The starting design is an antibody Fv, a paired heavy-chain and light-chain variable domain, that sits against a helix of a glutaredoxin domain-containing protein from Catonella. The structures here, and every effect on binding, come from computer prediction and not from experiment.

Target sequence: MITIYGSAMCPDCQNCKYNFDKYGVEYKFLDVHTNLQYLKEFLYHRDTNPVFDRLKKVYDICYPACIDEDGTVFTDWETYLRNKGLEPVYLA

Starting design: VH: EVKLEESGGGLVQPGGSLKLSCAASGFTSSSYLASWVRQTPDKRLELVAATSNEEDYTYYPDSVKGRFTISRDRAKNTLYLQMSSLKSEDTAMYYCTRRDVIDGVPIFYWGQGTLVTVSA VL: DIVMTQSQKFMSTSVGDRVTVTCKASQNIGKDLAWYQQKPGQSPKGLIYSATNRASGVPDRFIGSGSGTDFTLTISNVQSGDLAEYFCQQDNLILLTFGAGTKLELK

Here is the predicted structure of the unmutated complex.
Amino acid sequence: MITIYGSAMCPDCQNCKYNFDKYGVEYKFLDVHTNLQYLKEFLYHRDTNPVFDRLKKVYDICYPACIDEDGTVFTDWETYLRNKGLEPVYLA
Amino acid sequence: EVKLEESGGGLVQPGGSLKLSCAASGFTSSSYLASWVRQTPDKRLELVAATSNEEDYTYYPDSVKGRFTISRDRAKNTLYLQMSSLKSEDTAMYYCTRRDVIDGVPIFYWGQGTLVTVSA
Amino acid sequence: DIVMTQSQKFMSTSVGDRVTVTCKASQNIGKDLAWYQQKPGQSPKGLIYSATNRASGVPDRFIGSGSGTDFTLTISNVQSGDLAEYFCQQDNLILLTFGAGTKLELK
């Protein structure tokens, strides 16, 4: 089960969730705008994991932030799917 | 074992409103898409609304956008379709559908349908 | 919108024959295709999912094939209970679209 930090209103978060629903990837979505503890957890990852370094330099919010069961952090959910042989599709 | 049961169809005047319900039972998946698909008298099938389990993304085709609203009561396992500004071309059998992924394969479940007739 | 075309509206067959129903997508949909059977007064019944996977309880004589844009449903050893209308559907995008149907009739 993948843990996702982001916003329910973020288009990339919506596309991530749609693709995970489409392909049957189990996830838990934590909306950081509804819960201060979720925001703190997200910021801990964003501030300590080098996967976010390039995104922070260009003012990216870094949503969605995905945490795999083994603790691996990734933001590129499209590549995660492609590595499983699954092609991303988009809502709009 | 798994069951989708629509209700709330009927005869309505043009410009009128109607709310359809779909009761779901026997499903075990938490990651799914719910939708309404209609079949017009000429037998053509078309999607009219879709939503995620958490309702955090929805889709409406242009033919119904702004007139139809999909929603859920998760505690009752019930899907709704609120229809307004109904037109004669909205006359159809309305099916509740659910898309579940089982062993990497998407499976679509259908209810029996509920008939909506829009006539002056 | 992805347009699904079933060029054959009607097909005549005899019991024991082999028939092939075709469906063409207006763009590459991979294997994101389902086949349905519908009899009068009934809801659509799923036959094939992901282009080739038979739904539970569907006989082996129903064979789905294809990927990309060209898809077929082959019915071997046609039986009288197979006389119905057959629809294809894509789910590559959230906007589901359907073929217009092919009605299988007894000759």
């Amino acid at each position: 089960m993948i843990t996702i930090y982001g916003s329910a209103m973020c288009p990339d978060c919506q596309n991530c969730k749609y693709n995970f629903d489409k392909y049957g990837v189990e996830y838990k979505f934590l909306d950081v705008h509804t819960n201060l503890q979720y925001l703190k957890e997200f910021l801990y990852h964003r501030d300590t994991n080098p996967v976010f370094d390039r995104l922070k330099k260009v003012y990216d919010i870094c949503y969605p932030a995905c945490i795999d069961e083994d603790g691996t952090v990734f933001t590129d959910w499209e590549t995660y799917l492609r590595n499983k042989g699954l092609e991303p599709v988009y809502l709009a | 074992e798994v069951k989708l049961e629509e209700s709330g169809g009927g005869l309505v005047q043009p410009g009128g409103s109607l709310k359809l319900s779909c009761a779901a039972s026997g499903f075990t998946s938490s990651s799914y898409l719910a939708s309404w698909v209609r079949q017009t008298p000429d037998k053509r099938l078309e999607l009219v609304a879709a939503t995620s389990n958490e309702e955090d993304y929805t889709y409406y085709p242009d033919s119904v956008k702004g007139r139809f609203t999909i929603s859920r009561d998760r505690a009752k396992n019930t899907l709704y379709l609120q229809m307004s500004s109904l037109k004669s071309e909205d006359t159809a059998m309305y099916y509740c559908t659910r898309r579940d992924v089982i062993d990497g394969v998407p499976i679509f479940y259908w209810g029996q349908g509920t008939l909506v007739t829009v006539s002056a | 919108d992805i347009v699904m075309t079933q060029s054959q509206k009607f097909m005549s067959t005899s019991v024991g024959d082999r028939v092939t129903v075709t469906c063409k997508a207006s763009q590459n949909i991979g294997k994101d295709l389902a086949w349905y059977q519908q009899k009068p007064g009934q809801s659509p019944k799923g036959l094939i999912y992901s282009a080739t996977n038979r739904a539970s309880g569907v006989p082996d004589r129903f064979i789905g094939s294809g990927s990309g844009t060209d898809f077929t449903l082959t019915i071997s050893n046609v039986q009288s209970g197979d006389l119905a209308e057959y629809f294809c559907q894509q789910d590559n995008l959230i906007l589901l679209t359907f073929g217009a149907g092919t009605k299988l009739e007894l000759k």

Residues are numbered sequentially along each chain. Antibody residues are marked heavy-chain or light-chain, and unmarked ones belong to the target.

On the target helix, Y18 lies against heavy-chain L33, heavy-chain Y57 and light-chain I94, and the latter two also reach L91 in the target's tail. D21 accepts hydrogen bonds from heavy-chain S31 and Y57, while K17 forms a salt bridge with heavy-chain D56. K22 pairs with light-chain D32 and hydrogen-bonds to the backbone of light-chain D91 and N92. Heavy-chain R99 lies alongside K22, and heavy-chain V101 covers Y23 and G24. This design is the first parent sequence, the best so far, from which each mutant is made and against which it is judged.

What happens with L to F at heavy-chain position 33, in CDR-H1? The mutant is predicted to bind about as well as the parent sequence, which stays in place. Leucine touches only Y18, whereas the larger ring also reaches D21 and K22. However, heavy-chain Y57 loses its hydrogen bond to D21, heavy-chain D56 no longer rests on K17, and light-chain I94 leaves L91. The gains and losses may simply cancel.

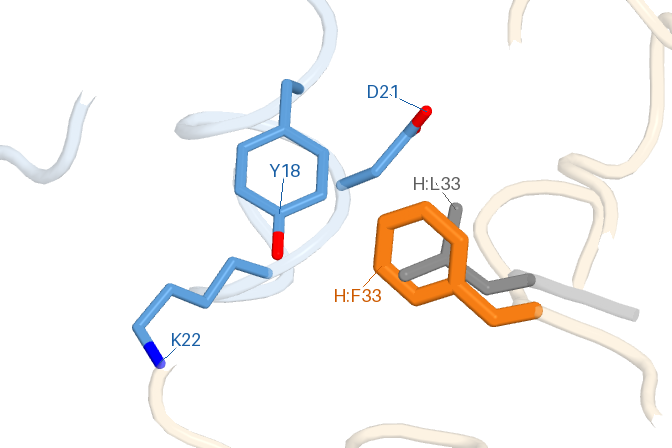
L to F at heavy-chain position 33 beside Y18, D21 and K22, with the old side chain gray, the new one orange and target residues blue. In every panel, a dashed line is a polar contact in that particular model; the text follows the consensus of the predictions, so the two can differ.

How does R to W at heavy-chain position 99, in CDR-H3, fare? It is expected to be a much weaker binder and is dropped. Arginine lies along K22 and hydrogen-bonds to its backbone, despite their shared positive charge. With tryptophan, the model cannot place the antibody reliably. The flexible, hydrogen-bonding side chain seems to be worth more than relief from the repulsion, though a bulky ring may also just fit poorly.

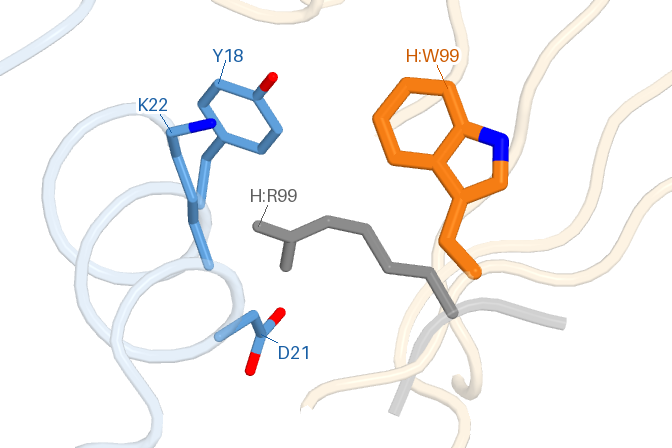
R to W at heavy-chain position 99, shown with Y18, D21 and K22.

What about D to P at light-chain position 32, in CDR-L1? Predicted binding is far worse, so the aspartate stays. Its salt bridge with K22 is something proline cannot make, and no trustworthy arrangement of the complex emerges. The lost charge is a likely cause, although proline could also distort the loop.

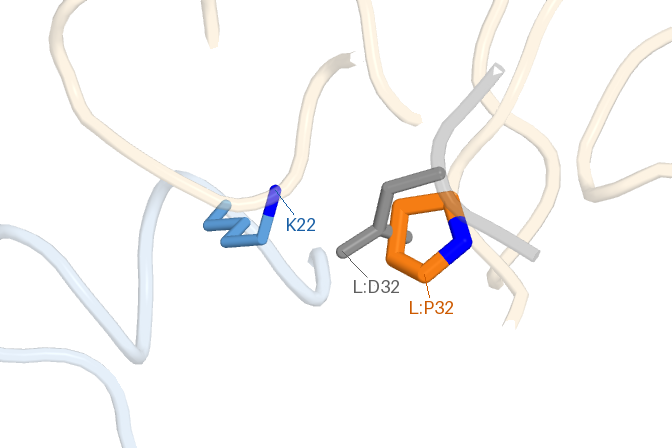
D to P at light-chain position 32, shown with K22.

Suppose the heavy chain takes S to K at position 31, Y to M at position 59 and V to E at position 101? This mutant is predicted to bind much worse and is set aside. It replaces the serine that bonds to D21 and puts a charge where valine covers Y23 and G24. The tyrosine has no consistent target contact to lose. The mutant's placement is uncertain, and the blame cannot be assigned to any one mutation.

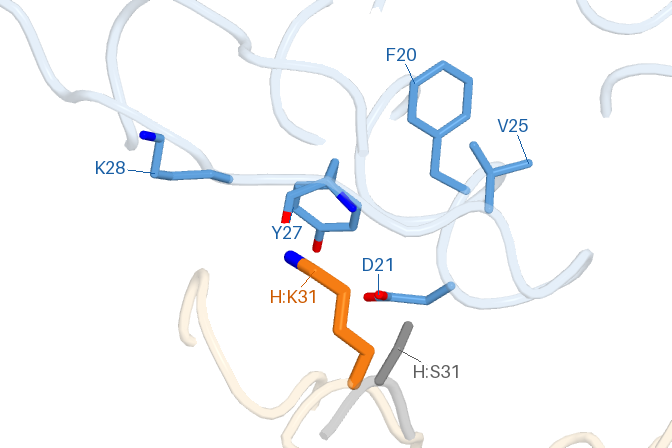
S to K at heavy-chain position 31, laid onto the parent sequence's pose near D21, V25 and Y27.

What follows from Y to F at heavy-chain position 57, V to A at heavy-chain position 101 and D to N at light-chain position 91? A far weaker binder is expected, and none of them is kept. Phenylalanine lacks the hydroxyl that can bond to D21, alanine offers Y23 and G24 less surface, and asparagine removes a negative charge near K22. With no dependable model of the complex, these remain untested explanations.

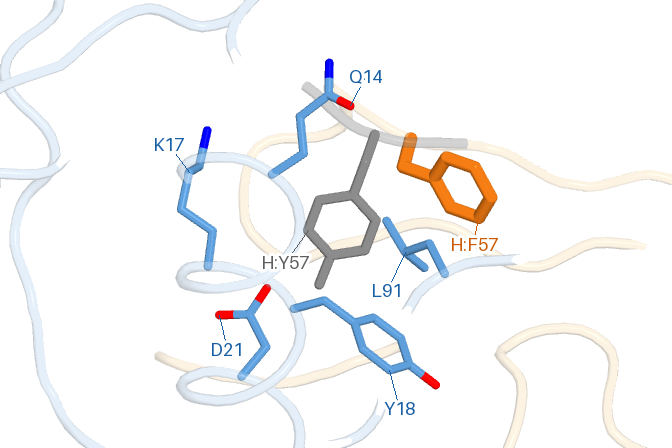
Y to F at heavy-chain position 57, shown with Q14, K17, Y18, D21 and L91.

How does N to R at heavy-chain position 53, in CDR-H2, turn out? The mutant is predicted to bind better and becomes the parent sequence. Neither side chain holds a lasting contact with the target in this comparison, so the contacts do not explain the gain.

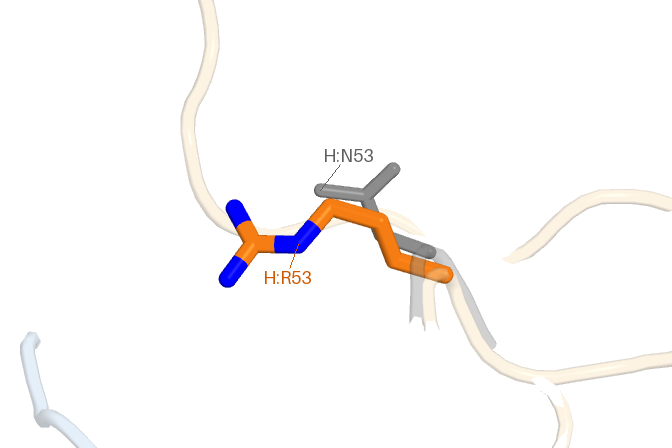
N to R at heavy-chain position 53, with no target residue near enough to draw.

What if L to F at heavy-chain position 33 and Y to F at heavy-chain position 57 are joined by I to L at light-chain position 94? The result is expected to be a stronger binder, and all three carry forward. Heavy-chain F33 again spans Y18, D21 and K22. Heavy-chain F57 gives up K17 and the bond to D21, keeps Q14, Y18 and L91, and adds N15 and A92. Light-chain L94 preserves the isoleucine's contacts with Y18 and L91, while heavy-chain D56 loses some contact with Q14 and K17.

Nonpolar side chains may fit better around Y18 and L91 in this combination, but no single mutation can be credited. Evidently the hydroxyl at heavy-chain position 57 is dispensable in this setting.

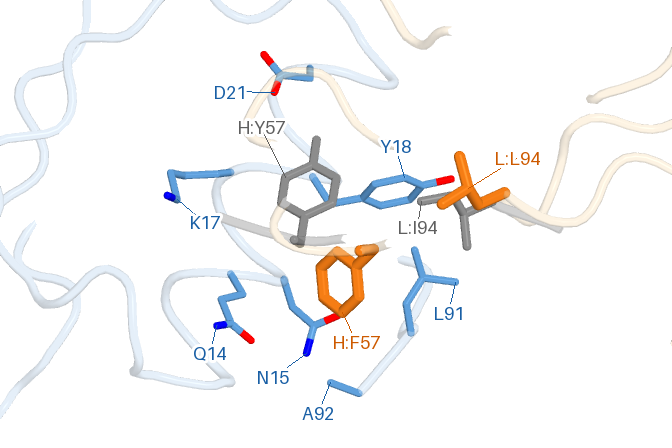
Y to F at heavy-chain position 57 and I to L at light-chain position 94, shown with Q14, N15, Y18, D21 and L91.

And L to T at light-chain position 93, in CDR-L3? This mutant is predicted to bind better, and it takes over as the parent sequence. Leucine only grazes Y18, V89, Y90 and L91, whereas threonine settles against L91. The shorter side chain probably sits more snugly beside the target's tail.

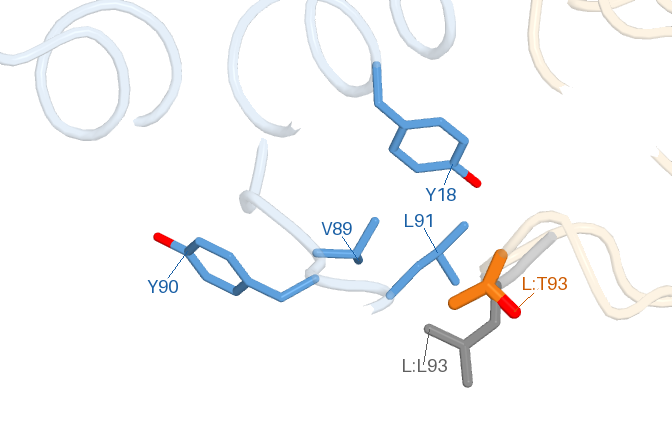
L to T at light-chain position 93, shown with Y18, V89, Y90 and L91.

What comes of F to R at position 33, R to N at position 53 and F to Y at position 57, all in the heavy chain? The mutant is expected to be a much weaker binder and is discarded. Heavy-chain R33 bonds to the backbone of Y18 and still touches Y18 and K22, but leaves D21. Heavy-chain Y57 retains only L91, losing Q14, N15 and Y18. Heavy-chain R53, which by now forms a salt bridge with D21 and a hydrogen bond to Y27, gives way to an asparagine that hydrogen-bonds to both. Thinner aromatic cover on Y18 and an extra positive charge near K22 are plausible costs, though neither is isolated.

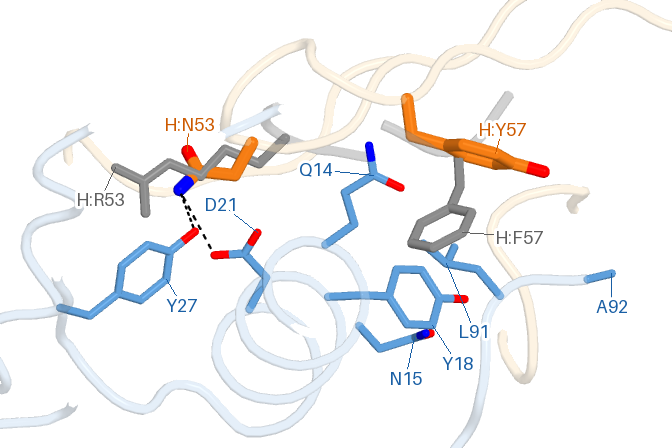
F to Y at heavy-chain position 57 and R to N at heavy-chain position 53, shown with Q14, N15, Y18, D21, Y27 and L91.

How do D to V at position 56, F to M at position 57 and V to Y at position 101 affect the heavy chain's fit? Together they are predicted to bind far worse, leaving the parent sequence unchanged. They remove a salt bridge with K17, take a ring away from Y18 and L91, and add bulk by Y23 and G24. The model finds no convincing position for the antibody, and any of them could be responsible.

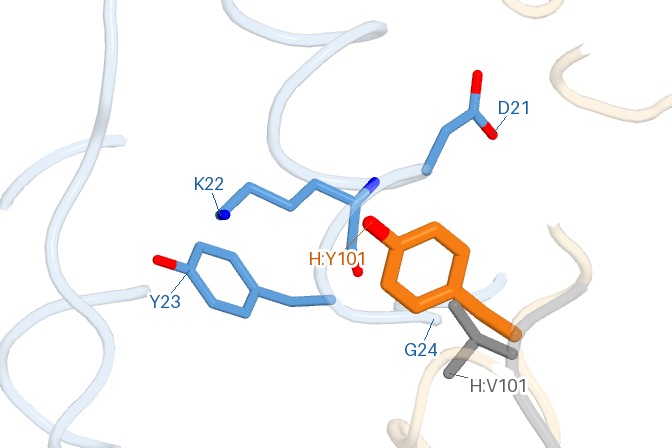
V to Y at heavy-chain position 101, laid onto the parent sequence's pose near K22, Y23 and G24.

What does S to N at heavy-chain position 30, in CDR-H1, do? A weaker binder is expected, so serine remains. Serine has no regular target contact, and asparagine merely brushes E26, which does little to explain the loss.

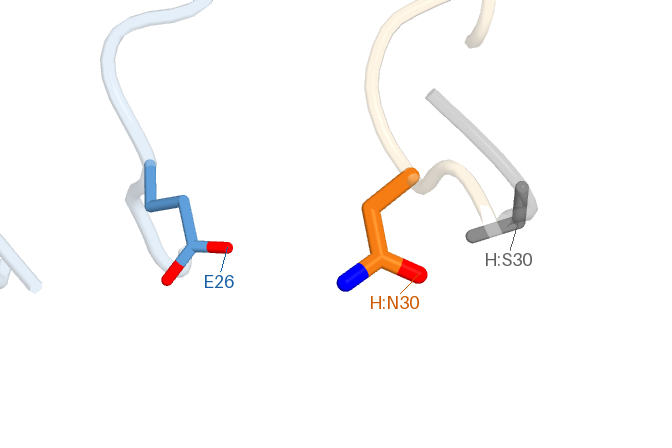
S to N at heavy-chain position 30, shown with E26.

What about R to N at heavy-chain position 53 together with G to N at light-chain position 30? The pair is predicted to bind better and gives the new parent sequence. Heavy-chain N53 gives up the salt bridge and the contact with Y27, but still rests on D21 and hydrogen-bonds to it. Light-chain N30 just skims E87, where glycine had no stable contact. Heavy-chain S52 now meets Y18, while heavy-chain E54 comes near the like charge of D21. Either mutation could supply the gain. Arginine helped earlier but is no longer needed, which suggests that a residue's value depends on its surroundings.

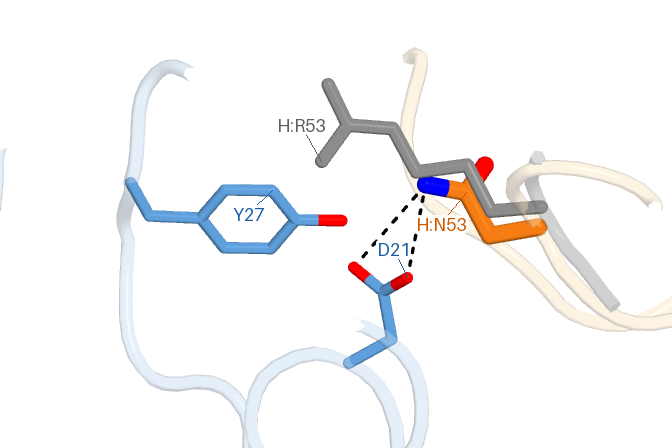
R to N at heavy-chain position 53, shown with D21 and Y27.

Suppose CDR-H2 receives S to D at heavy-chain position 52, N to V at position 53 and F to P at position 57? Predicted binding is much worse, and the mutant is dropped. It puts a charge where serine meets Y18, removes a hydrogen-bond donor to D21, and loses the ring lying across Q14, Y18 and L91. No reliable complex is modelled, and the separate costs are unknown.

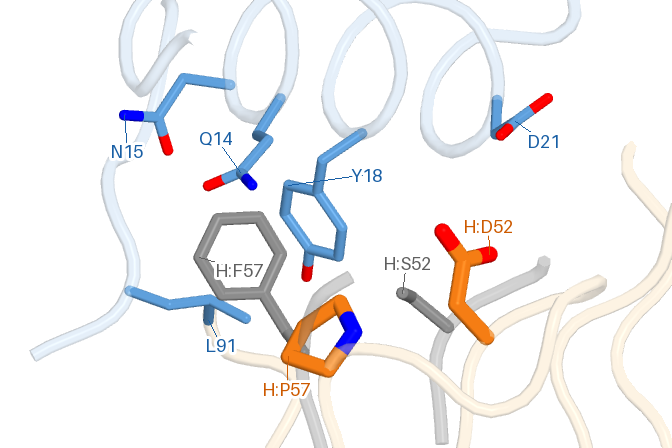
F to P at heavy-chain position 57 and S to D at heavy-chain position 52, laid onto the parent sequence's pose near Q14, Y18, D21 and L91.

How does S to E at heavy-chain position 31 fare? It is expected to be a far weaker binder and is not kept. Serine's hydrogen bond to D21 is replaced by one negative charge facing another. Heavy-chain N53 also loses its bond to D21, heavy-chain S52 leaves Y18, and heavy-chain F33 leaves K22. Repulsion probably unsettles this whole patch.

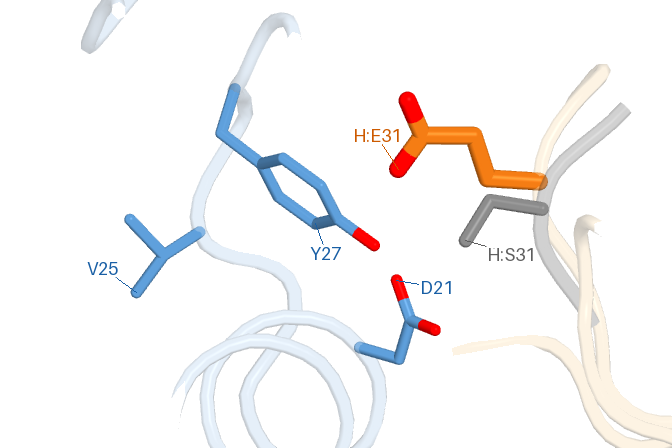
S to E at heavy-chain position 31, shown with D21, V25 and Y27.

What happens with D to P at heavy-chain position 56? This mutant is predicted to bind much worse, so the parent sequence stands. Aspartate rests on Q14 and forms a salt bridge with K17, whereas proline only grazes A8, Q14 and K17. The backbone of heavy-chain E55 gains a bond to K17, but heavy-chain S52 and N53 lose Y18 and D21. Both the missing charge and a reshaped CDR-H2 may contribute.

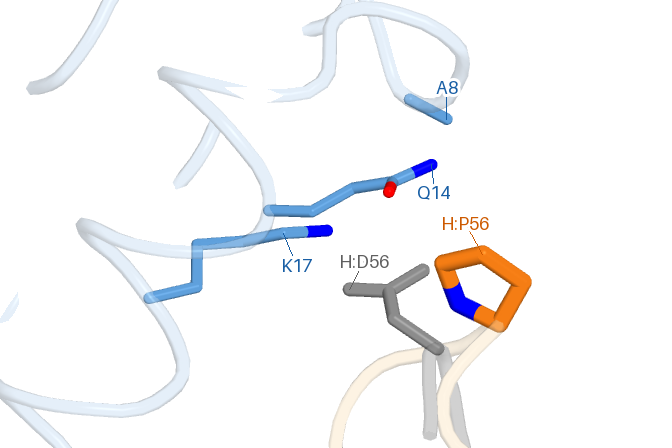
D to P at heavy-chain position 56, shown with A8, Q14 and K17.

The best design is the parent sequence left standing, and it is predicted to bind far better than the starting design, with a confidently modelled interface. It carries L to F at position 33 and Y to F at position 57 in the heavy chain, and G to N at position 30, L to T at position 93 and I to L at position 94 in the light chain. Heavy-chain position 53 is back to its original asparagine.

Final design: VH: EVKLEESGGGLVQPGGSLKLSCAASGFTSSSYFASWVRQTPDKRLELVAATSNEEDFTYYPDSVKGRFTISRDRAKNTLYLQMSSLKSEDTAMYYCTRRDVIDGVPIFYWGQGTLVTVSA VL: DIVMTQSQKFMSTSVGDRVTVTCKASQNINKDLAWYQQKPGQSPKGLIYSATNRASGVPDRFIGSGSGTDFTLTISNVQSGDLAEYFCQQDNTLLLTFGAGTKLELK

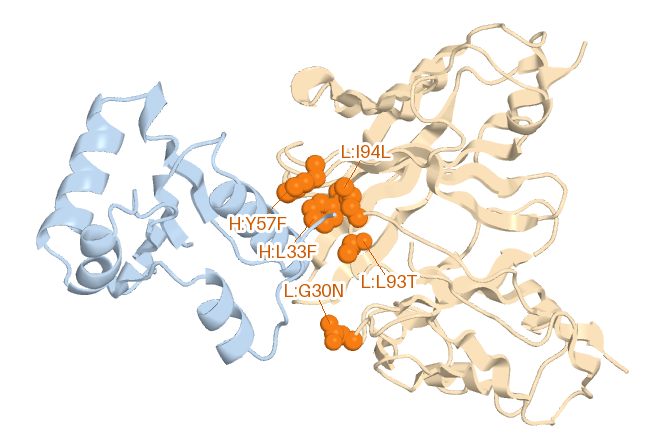
The whole final complex, with the target pale blue, the antibody pale orange and side chains that differ from the start as orange spheres.

Against this target, the predictions favor nonpolar cover for Y18 and L91, supplied by heavy-chain F33 and F57 and light-chain L94, with a compact light-chain T93 beside L91. They favor small, neutral hydrogen-bond donors for D21, as in heavy-chain S31 and N53, and acidic partners for the lysines: heavy-chain E54 and D56 for K17, and light-chain D32 for K22. K22 is also held by heavy-chain R99 and the backbone of light-chain D91 and N92. Heavy-chain V101 remains the choice over Y23 and G24, although its replacements appear only alongside other mutations. The predictions argue against an acid at heavy-chain position 31, tryptophan at heavy-chain position 99, and proline in place of either salt-bridging aspartate.